The starting design was a 90-residue helical minibinder directed at a contact-dependent growth inhibition system immunity protein from Nocardia.

Target sequence: MTNRDPRSLSQIDGQAWPAPDANATRLMKTVHALRDVPLPDLTVEDIRILLSQREGVDVLTPVALDILGANPLTEGDFYPGDLLTALLGCHSRETDSAEVVTRIEQLIELISEKGDLEKYDAPHDTIWSSIVNWRGAFDL

Starting sequence: SEEDEELLEEALEAIEEAEEEIREAIEELIEAIEAGELTPQQIQDHINEIQEDLEALYMFAYRLRRAYRGGRRRGLRRILRKFRRKFRRR

This is the structural model for those sequences.
Amino acid sequence: MTNRDPRSLSQIDGQAWPAPDANATRLMKTVHALRDVPLPDLTVEDIRILLSQREGVDVLTPVALDILGANPLTEGDFYPGDLLTALLGCHSRETDSAEVVTRIEQLIELISEKGDLEKYDAPHDTIWSSIVNWRGAFDL
Amino acid sequence: SEEDEELLEEALEAIEEAEEEIREAIEELIEAIEAGELTPQQIQDHINEIQEDLEALYMFAYRLRRAYRGGRRRGLRRILRKFRRKFRRR
Repeated sequence: MTNRDPRSLSQIDGQAWPAPDANATRLMKTVHALRDVPLPDLTVEDIRILLSQREGVDVLTPVALDILGANPLTEGDFYPGDLLTALLGCHSRETDSAEVVTRIEQLIELISEKGDLEKYDAPHDTIWSSIVNWRGAFDL
Repeated sequence: SEEDEELLEEALEAIEEAEEEIREAIEELIEAIEAGELTPQQIQDHINEIQEDLEALYMFAYRLRRAYRGGRRRGLRRILRKFRRKFRRR
């Protein structure tokens, strides 16, 4: 599941966020707490939340890619494929490194081979919309 | 069946509760912005939470429709519990 780094995001980036305001949103309180969780202890949903909020993206991208390589429809709390859509939202084919582009294109190939994702209880149009957005391609 | 109808009623109630909670969050955000009470980052934090809640609601409704057609009720009850937990407040 997780990689070999035993540290939390706070330890890796050297930033200890101040305690959230008592009136902070529940989502921000969750993000604050997750920054102090060692990477091996983060669940799929924890990673989805962090990526959806654009936290720890550089650190978490390879972790998510490893998980998705084993199952591109890996599910957090929302739907099969929700980790993939959260990851794709953090990235753009135009600006991603060649390594990241290659790995994401490999995931897309696995998704394409599955055909209609609805047979896996996954939202086909939602997932493909996320892929199209990541590609950013406008065929002319 | 009676169990299917009860589960559907629970799911519809959960959707209604989530819709009300999201609407209240939007109204409160608008009032706080008009009152000048929030920094730009605080506004963005609230928007992000509303977006997360809307996605949860949309996907729950999507999965409910799928379960109704496909008869995957056991998985639906687990999904319903996770969904209600997200919107259980104070």

The binder's second helix supplied most of the interface. At one end, Asp45, His46 and Glu49 met the target segment from Thr25 to Met28. In the middle, Glu52, Glu55, Ala56 and Met59 lay against the target loop carrying Phe78 and Tyr79. Farther along, Tyr62, Arg63 and Arg66 made polar contacts with the target's Glu75 and Glu118, while Lys82 and Lys86 reached in from the third helix. All structures and binding effects described here were computed rather than measured, and may be mistaken.

## Round 1: position 59

Phenylalanine in place of Met59 was predicted to strengthen binding. The methionine, in the second helix, had rested against the target's Tyr79 and Pro123; the phenylalanine kept both contacts and also reached Thr126. Aromatic rings pack well against tyrosine and proline, and a broad, rigid ring probably filled this site better than a flexible chain. This variant became the working design.

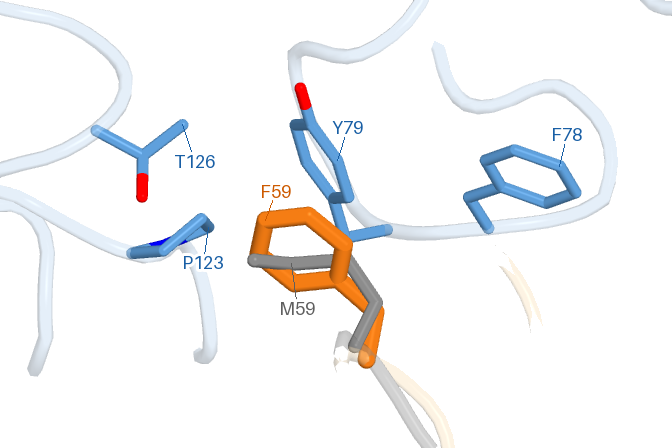
Phenylalanine in place of Met59, with the old side chain in gray, the new one in orange and the target's Phe78, Tyr79, Pro123 and Thr126 in blue. Each close-up shows one of several predicted models, with close polar atoms joined by dashes; the text goes by what most predictions agree on, which may be fewer bonds.

## Round 2: position 66

Histidine in place of Arg66 was predicted to be harmless, though no better. The arginine had formed salt bridges with the target's Glu118 and Asp121, besides packing against Glu118 and hydrogen bonding to its backbone. Histidine offered only hydrogen bonding to Glu118, suggesting that the charge pairs added little. Arg66 was retained.

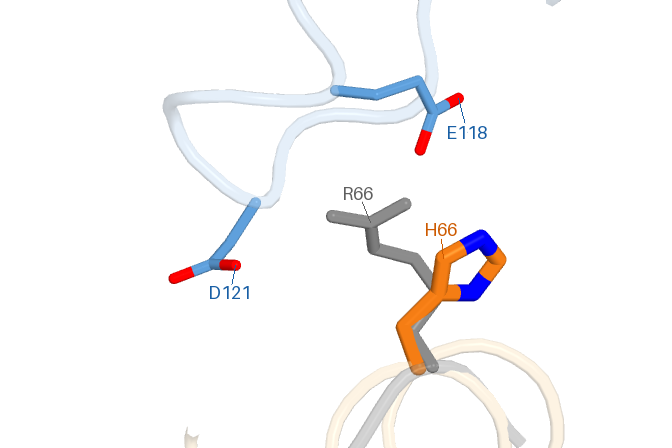
Histidine in place of Arg66, beside the target's Glu118 and Asp121.

## Round 3: position 49

Glutamine in place of Glu49 was neither favored nor disfavored by the calculation. Like the glutamate, it lay against the target's Thr25 and Leu27 and hydrogen bonded to the backbone of Arg26 and Leu27; it also packed against Arg26. An amide can accept hydrogen bonds much as a carboxylate does, so the charge appeared dispensable. The working design was unchanged.

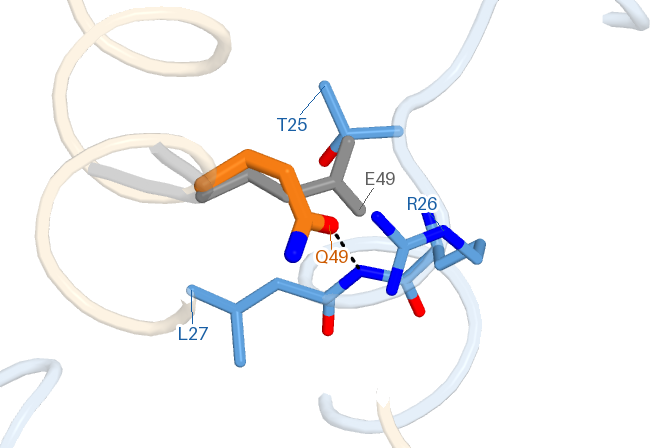
Glutamine in place of Glu49, with the target's Thr25, Arg26 and Leu27.

## Round 4: positions 49 and 56

Valine in place of Glu49, together with isoleucine in place of Ala56, was predicted to weaken binding greatly. Valine still touched the target's Thr25 and Leu27, but its side chain could not hydrogen bond to their stretch of backbone. Isoleucine met the target's Phe78, as alanine had, while the binder's Glu55 lost contact with that ring. Lost hydrogen bonds, crowding at Phe78 or both could have been responsible, and the pair was discarded.

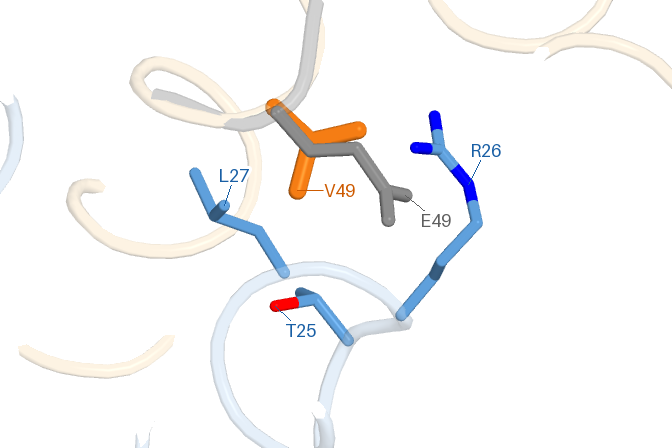
Valine in place of Glu49, with the target's Thr25, Arg26 and Leu27.

## Round 5: positions 55 and 66

Glutamine in place of Glu55, combined with histidine in place of Arg66, left predicted binding about the same. Glutamine packed against the target's Phe78 as glutamate had, a contact that needs no charge. Histidine this time only grazed the target's Glu118, a further sign that the salt bridges of Arg66 were expendable. Neither replacement was kept.

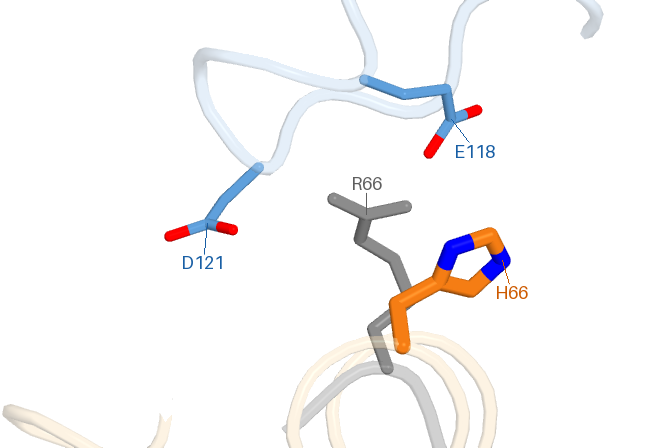
Histidine in place of Arg66, near the target's Glu118 and Asp121.

## Round 6: position 89

Glutamine in place of Arg89 was expected neither to help nor to hurt. The arginine, in the binder's tail, had sat near the target's Arg26, whereas glutamine made only glancing contact. Separating like charges can be useful, but repulsion at a loose chain end was probably weak to begin with. Arg89 stayed.

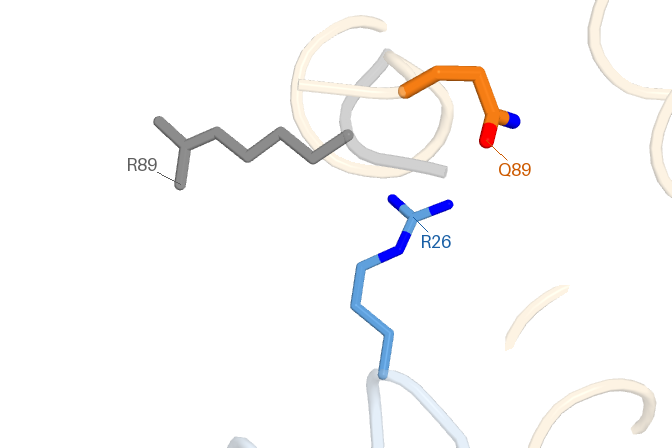
Glutamine in place of Arg89, near the target's Arg26.

## Round 7: position 86

Isoleucine in place of Lys86 was predicted to be neutral. This third-helix lysine had packed against the target's Phe78, hydrogen bonded to Arg26 through backbone and sat near the like-charged Arg48. Isoleucine preserved only the packing. Elsewhere, the binder's Arg63, Arg78 and Lys82 gained polar contacts with the target's Asp121, Glu75 and Gly76, respectively. These shifts brought no net benefit, and the replacement was not adopted.

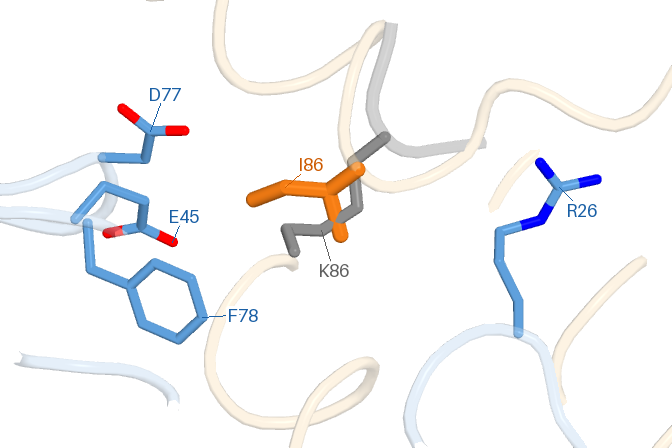
Isoleucine in place of Lys86, with the target's Arg26, Glu45, Asp77 and Phe78.

## Round 8: position 48

Aspartate in place of Asn48 made no appreciable difference to predicted binding. The asparagine had hydrogen bonded to the target's Gln53 in the starting design, but in the working design it only brushed Gln53 and Leu27, as did the aspartate. A charge so peripheral presumably had little to act on, and Asn48 remained.

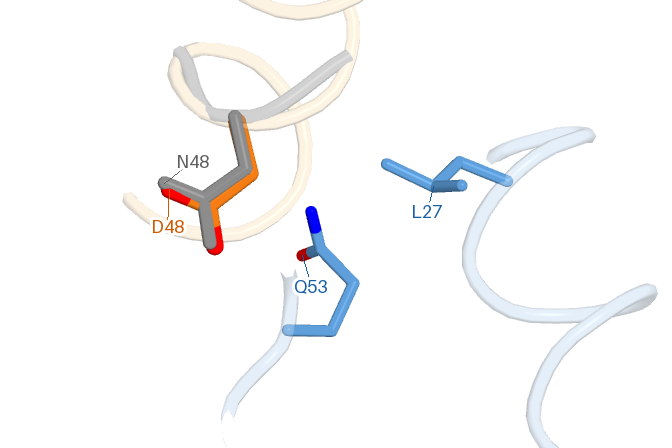
Aspartate in place of Asn48, near the target's Leu27 and Gln53.

## Round 9: position 89

Aspartate in place of Arg89 was predicted to be harmless but unhelpful. Reversing the charge might have turned repulsion from the target's Arg26 into attraction, yet the short aspartate scarcely reached it and formed no salt bridge. With positive, neutral and negative residues faring alike, this position seemed unimportant, and it was left unchanged.

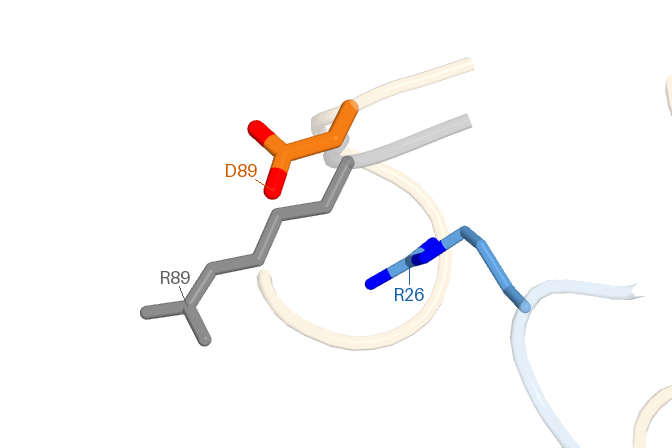
Aspartate in place of Arg89, near the target's Arg26.

## Round 10: position 59

Isoleucine in place of Phe59 was strongly disfavored by the calculation. It still touched the target's Tyr79 and Thr126 but lost Pro123, which both methionine and phenylalanine had reached. Hydrophobicity alone was evidently insufficient: a shorter side chain, branched close to the backbone, probably could not span the site. Phe59 was retained.

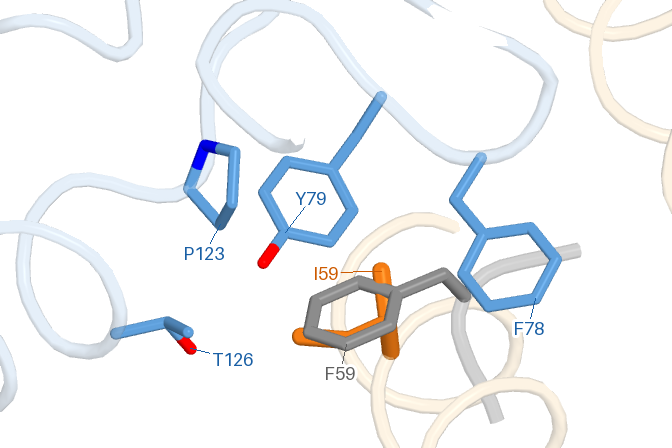
Isoleucine in place of Phe59, with the target's Phe78, Tyr79, Pro123 and Thr126.

## Round 11: positions 59 and 66

Isoleucine in place of Phe59, now with tyrosine in place of Arg66, was expected to hurt binding severely. Isoleucine again missed the target's Pro123, and tyrosine packed against Glu118 without the arginine's polar contacts. The binder's Arg63 and Lys82 also lost their salt bridges to the target's Glu75 and Asp77. Isoleucine alone had already caused a large predicted loss, so the tyrosine could not be blamed, although it offered no rescue. Both were dropped.

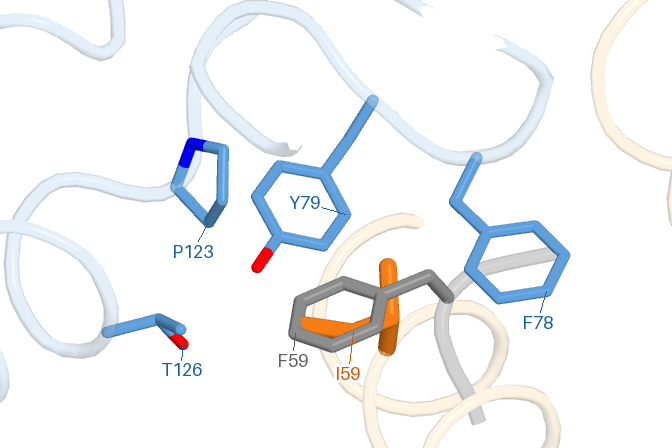
Isoleucine in place of Phe59 in the double variant, with the target's Phe78, Tyr79, Pro123 and Thr126.

## Round 12: position 52

Methionine in place of Glu52 was predicted neither to boost nor to diminish binding. The glutamate had paired with the target's Arg48, but it also lay near the like-charged Glu45. Methionine gave up both interactions, stayed against Phe78 and added packing with Leu27. Gains and losses may have cancelled in these mixed surroundings, and Glu52 was kept.

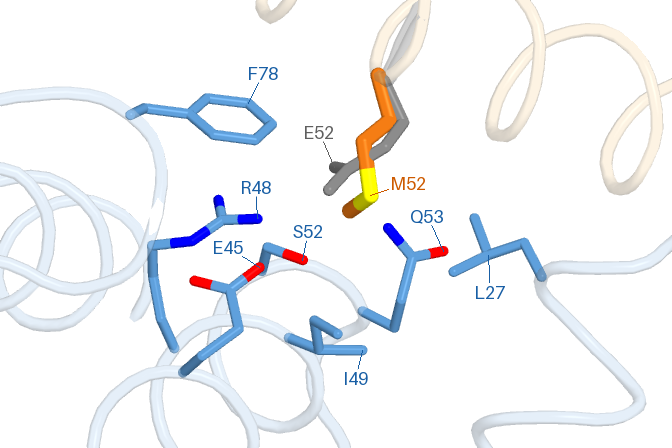
Methionine in place of Glu52, with target residues including Leu27, Glu45, Arg48 and Phe78.

## Round 13: positions 59 and 63

Arginine in place of Phe59, together with lysine in place of Arg63, was predicted to be very harmful. Lost contacts did not explain this. The new arginine touched the target's Phe78, Tyr79, Pro123 and Thr126 and hydrogen bonded to Thr126, while lysine preserved the bonds to Glu75 and the Phe78 backbone. Burying a charge among nonpolar rings at position 59 was a plausible cost, but neither replacement was tested alone. The pair was discarded.

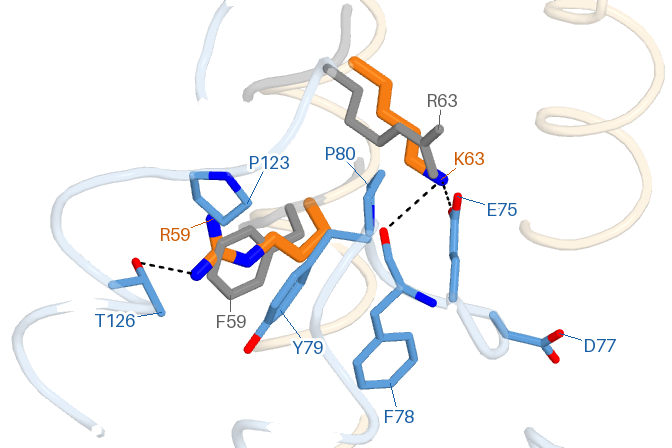
Arginine in place of Phe59 and lysine in place of Arg63, with target residues including Glu75, Phe78, Tyr79, Pro123 and Thr126.

## Round 14: positions 49 and 59

Tyrosine in place of Glu49, with leucine in place of Phe59, was predicted to diminish binding sharply. The variant could not be placed reliably on the target, so its contacts were unknown. It had exchanged a slender hydrogen-bonding side chain for a bulky ring at one site and removed the ring from another; either change might have unsettled the interface. Neither was carried forward.

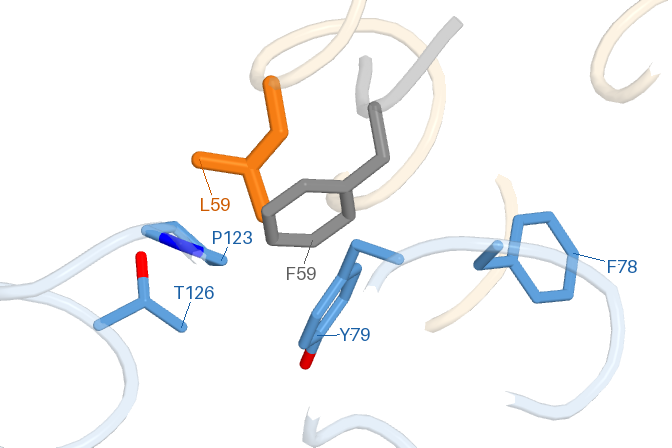
Leucine in place of Phe59, with the target's Phe78, Tyr79, Pro123 and Thr126.

## Round 15: position 11

Glycine in place of Ala11 had no clear effect on predicted binding. Neither residue, in the first helix, made lasting contact with the target, although the binder's distant Arg66 stopped packing against the target's Glu118. Glycine tends to destabilize helices, but no cost was apparent here. Ala11 stayed.

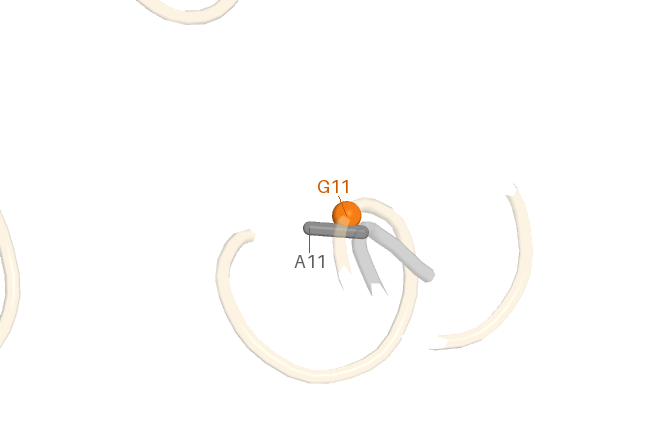
Glycine in place of Ala11, with no target residue close enough to be drawn.

## Round 16: positions 75 and 86

Leucine in place of Gly75, together with histidine in place of Lys86, was predicted to be helpful. Leucine lightly touched the target's Asp121, where glycine had made no consistent contact, and it may have steadied the third helix. Histidine kept the packing against the target's Phe78, while shedding the hydrogen bond to Arg26 and the repulsion from Arg48.

Nearby, the binder's Lys82 moved its salt bridge from the target's Asp77 to Glu75 and hydrogen bonded to the Gly76 backbone. The binder's Arg63 gained packing against Tyr79, and its Arg66 lost the salt bridge to Asp121. Neither replacement could be credited separately, and both entered the working design.

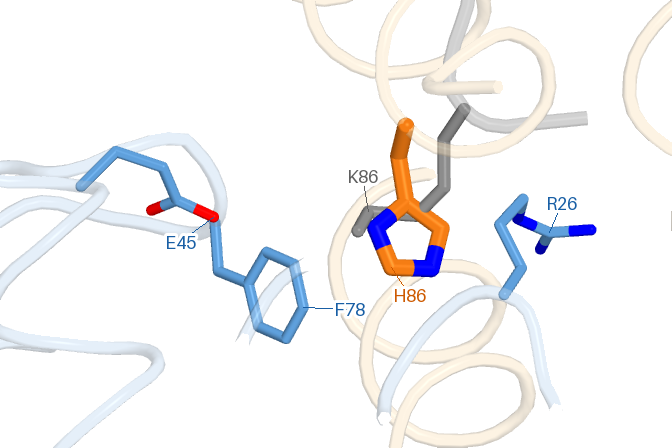
Histidine in place of Lys86, with the target's Arg26, Glu45 and Phe78.

## Round 17: position 63

Tyrosine in place of Arg63 was expected to hurt binding. The arginine had formed salt bridges with the target's Glu75 and Asp121, hydrogen bonded to the Phe78 backbone and packed against Tyr79. Tyrosine lay against Tyr79 and Asp121 and bonded to the backbone of the latter, but lost the arginine's polar links. A long, positive side chain appeared better suited to the space between these acidic residues, and Arg63 was retained.

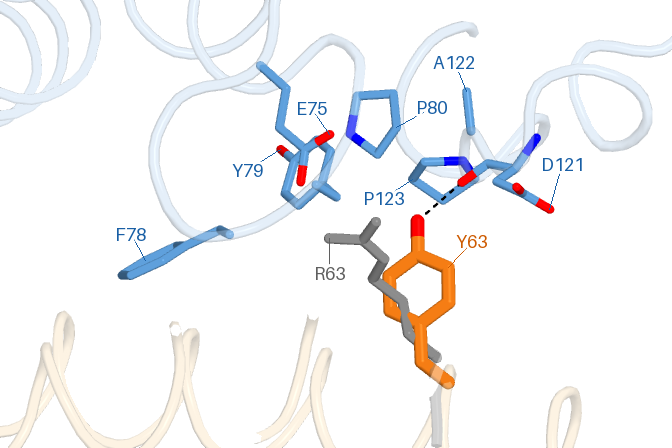
Tyrosine in place of Arg63, with target residues including Glu75, Phe78, Tyr79 and Asp121.

## Round 18: position 68

Lysine in place of Tyr68 was predicted to be neutral. Although it belonged to the second helix, this position made no sustained contact with the target in either form, which probably explained its tolerance of such different chemistry. The replacement was not adopted.

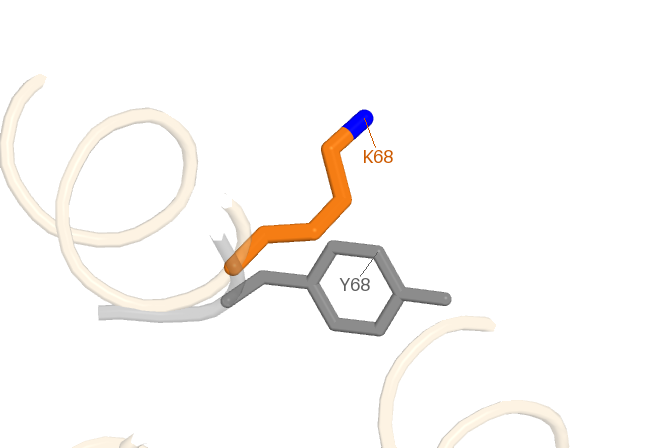
Lysine in place of Tyr68, with no target residue within drawing range.

## Round 19: position 49

Glutamine in place of Glu49, applied to the updated working design, was again predicted to be harmless without helping. Both residues packed against the target's Thr25, Arg26 and Leu27 and hydrogen bonded to the backbone of Arg26 and Leu27. This reinforced the inference that shape and hydrogen bonding mattered more here than charge. Glu49 remained.

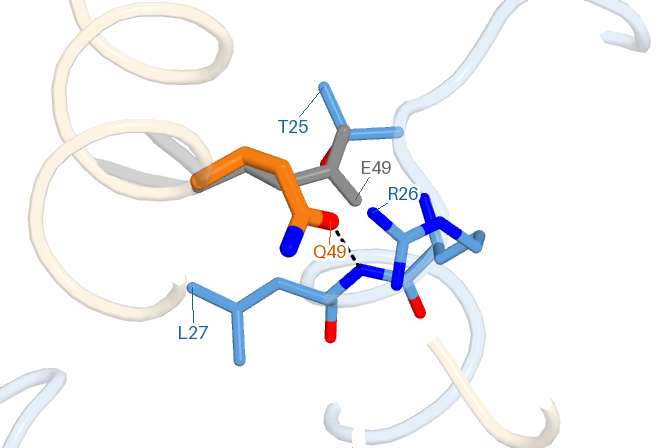
Glutamine in place of Glu49 in the updated design, with the target's Thr25, Arg26 and Leu27.

## The final design and the target's preferences

The best design overall was that of round 16, which differed from the start by Phe59, Leu75 and His86. It was predicted to bind more strongly than the starting design, with a confidently modelled interface.

Final sequence: SEEDEELLEEALEAIEEAEEEIREAIEELIEAIEAGELTPQQIQDHINEIQEDLEALYFFAYRLRRAYRGGRRRLLRRILRKFRRHFRRR

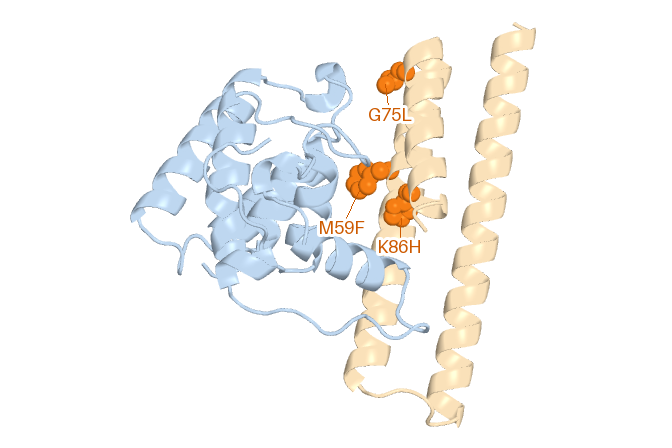
The final complex, with the target in pale blue, the binder in pale orange and the side chains that differ from the start as orange spheres.

The predictions favored an interface carried by the second helix, with an aromatic ring at binder position 59 spanning the target's Tyr79, Pro123 and Thr126. At position 63 they preferred arginine to tyrosine, probably for its positive charge between the target's Glu75 and Asp121. At position 49 they accepted glutamate or glutamine, each able to hydrogen bond to the backbone of the target's Arg26 and Leu27. In the third helix they favored Leu75 and His86 as a pair, with the histidine against the target's Phe78.

The calculation was largely indifferent to the replacements tried at binder positions 11, 48, 52, 55, 68 and 89, and to histidine at 66, so adding or removing a charge there offered little. It argued most clearly against isoleucine at 59. It also strongly disfavored valine at 49 with isoleucine at 56, arginine at 59 with lysine at 63, and tyrosine at 49 with leucine at 59. Each of these pairs disturbed either the aromatic ring at 59 or the backbone-binding side chain at 49, the features that the predictions gave most reason to preserve.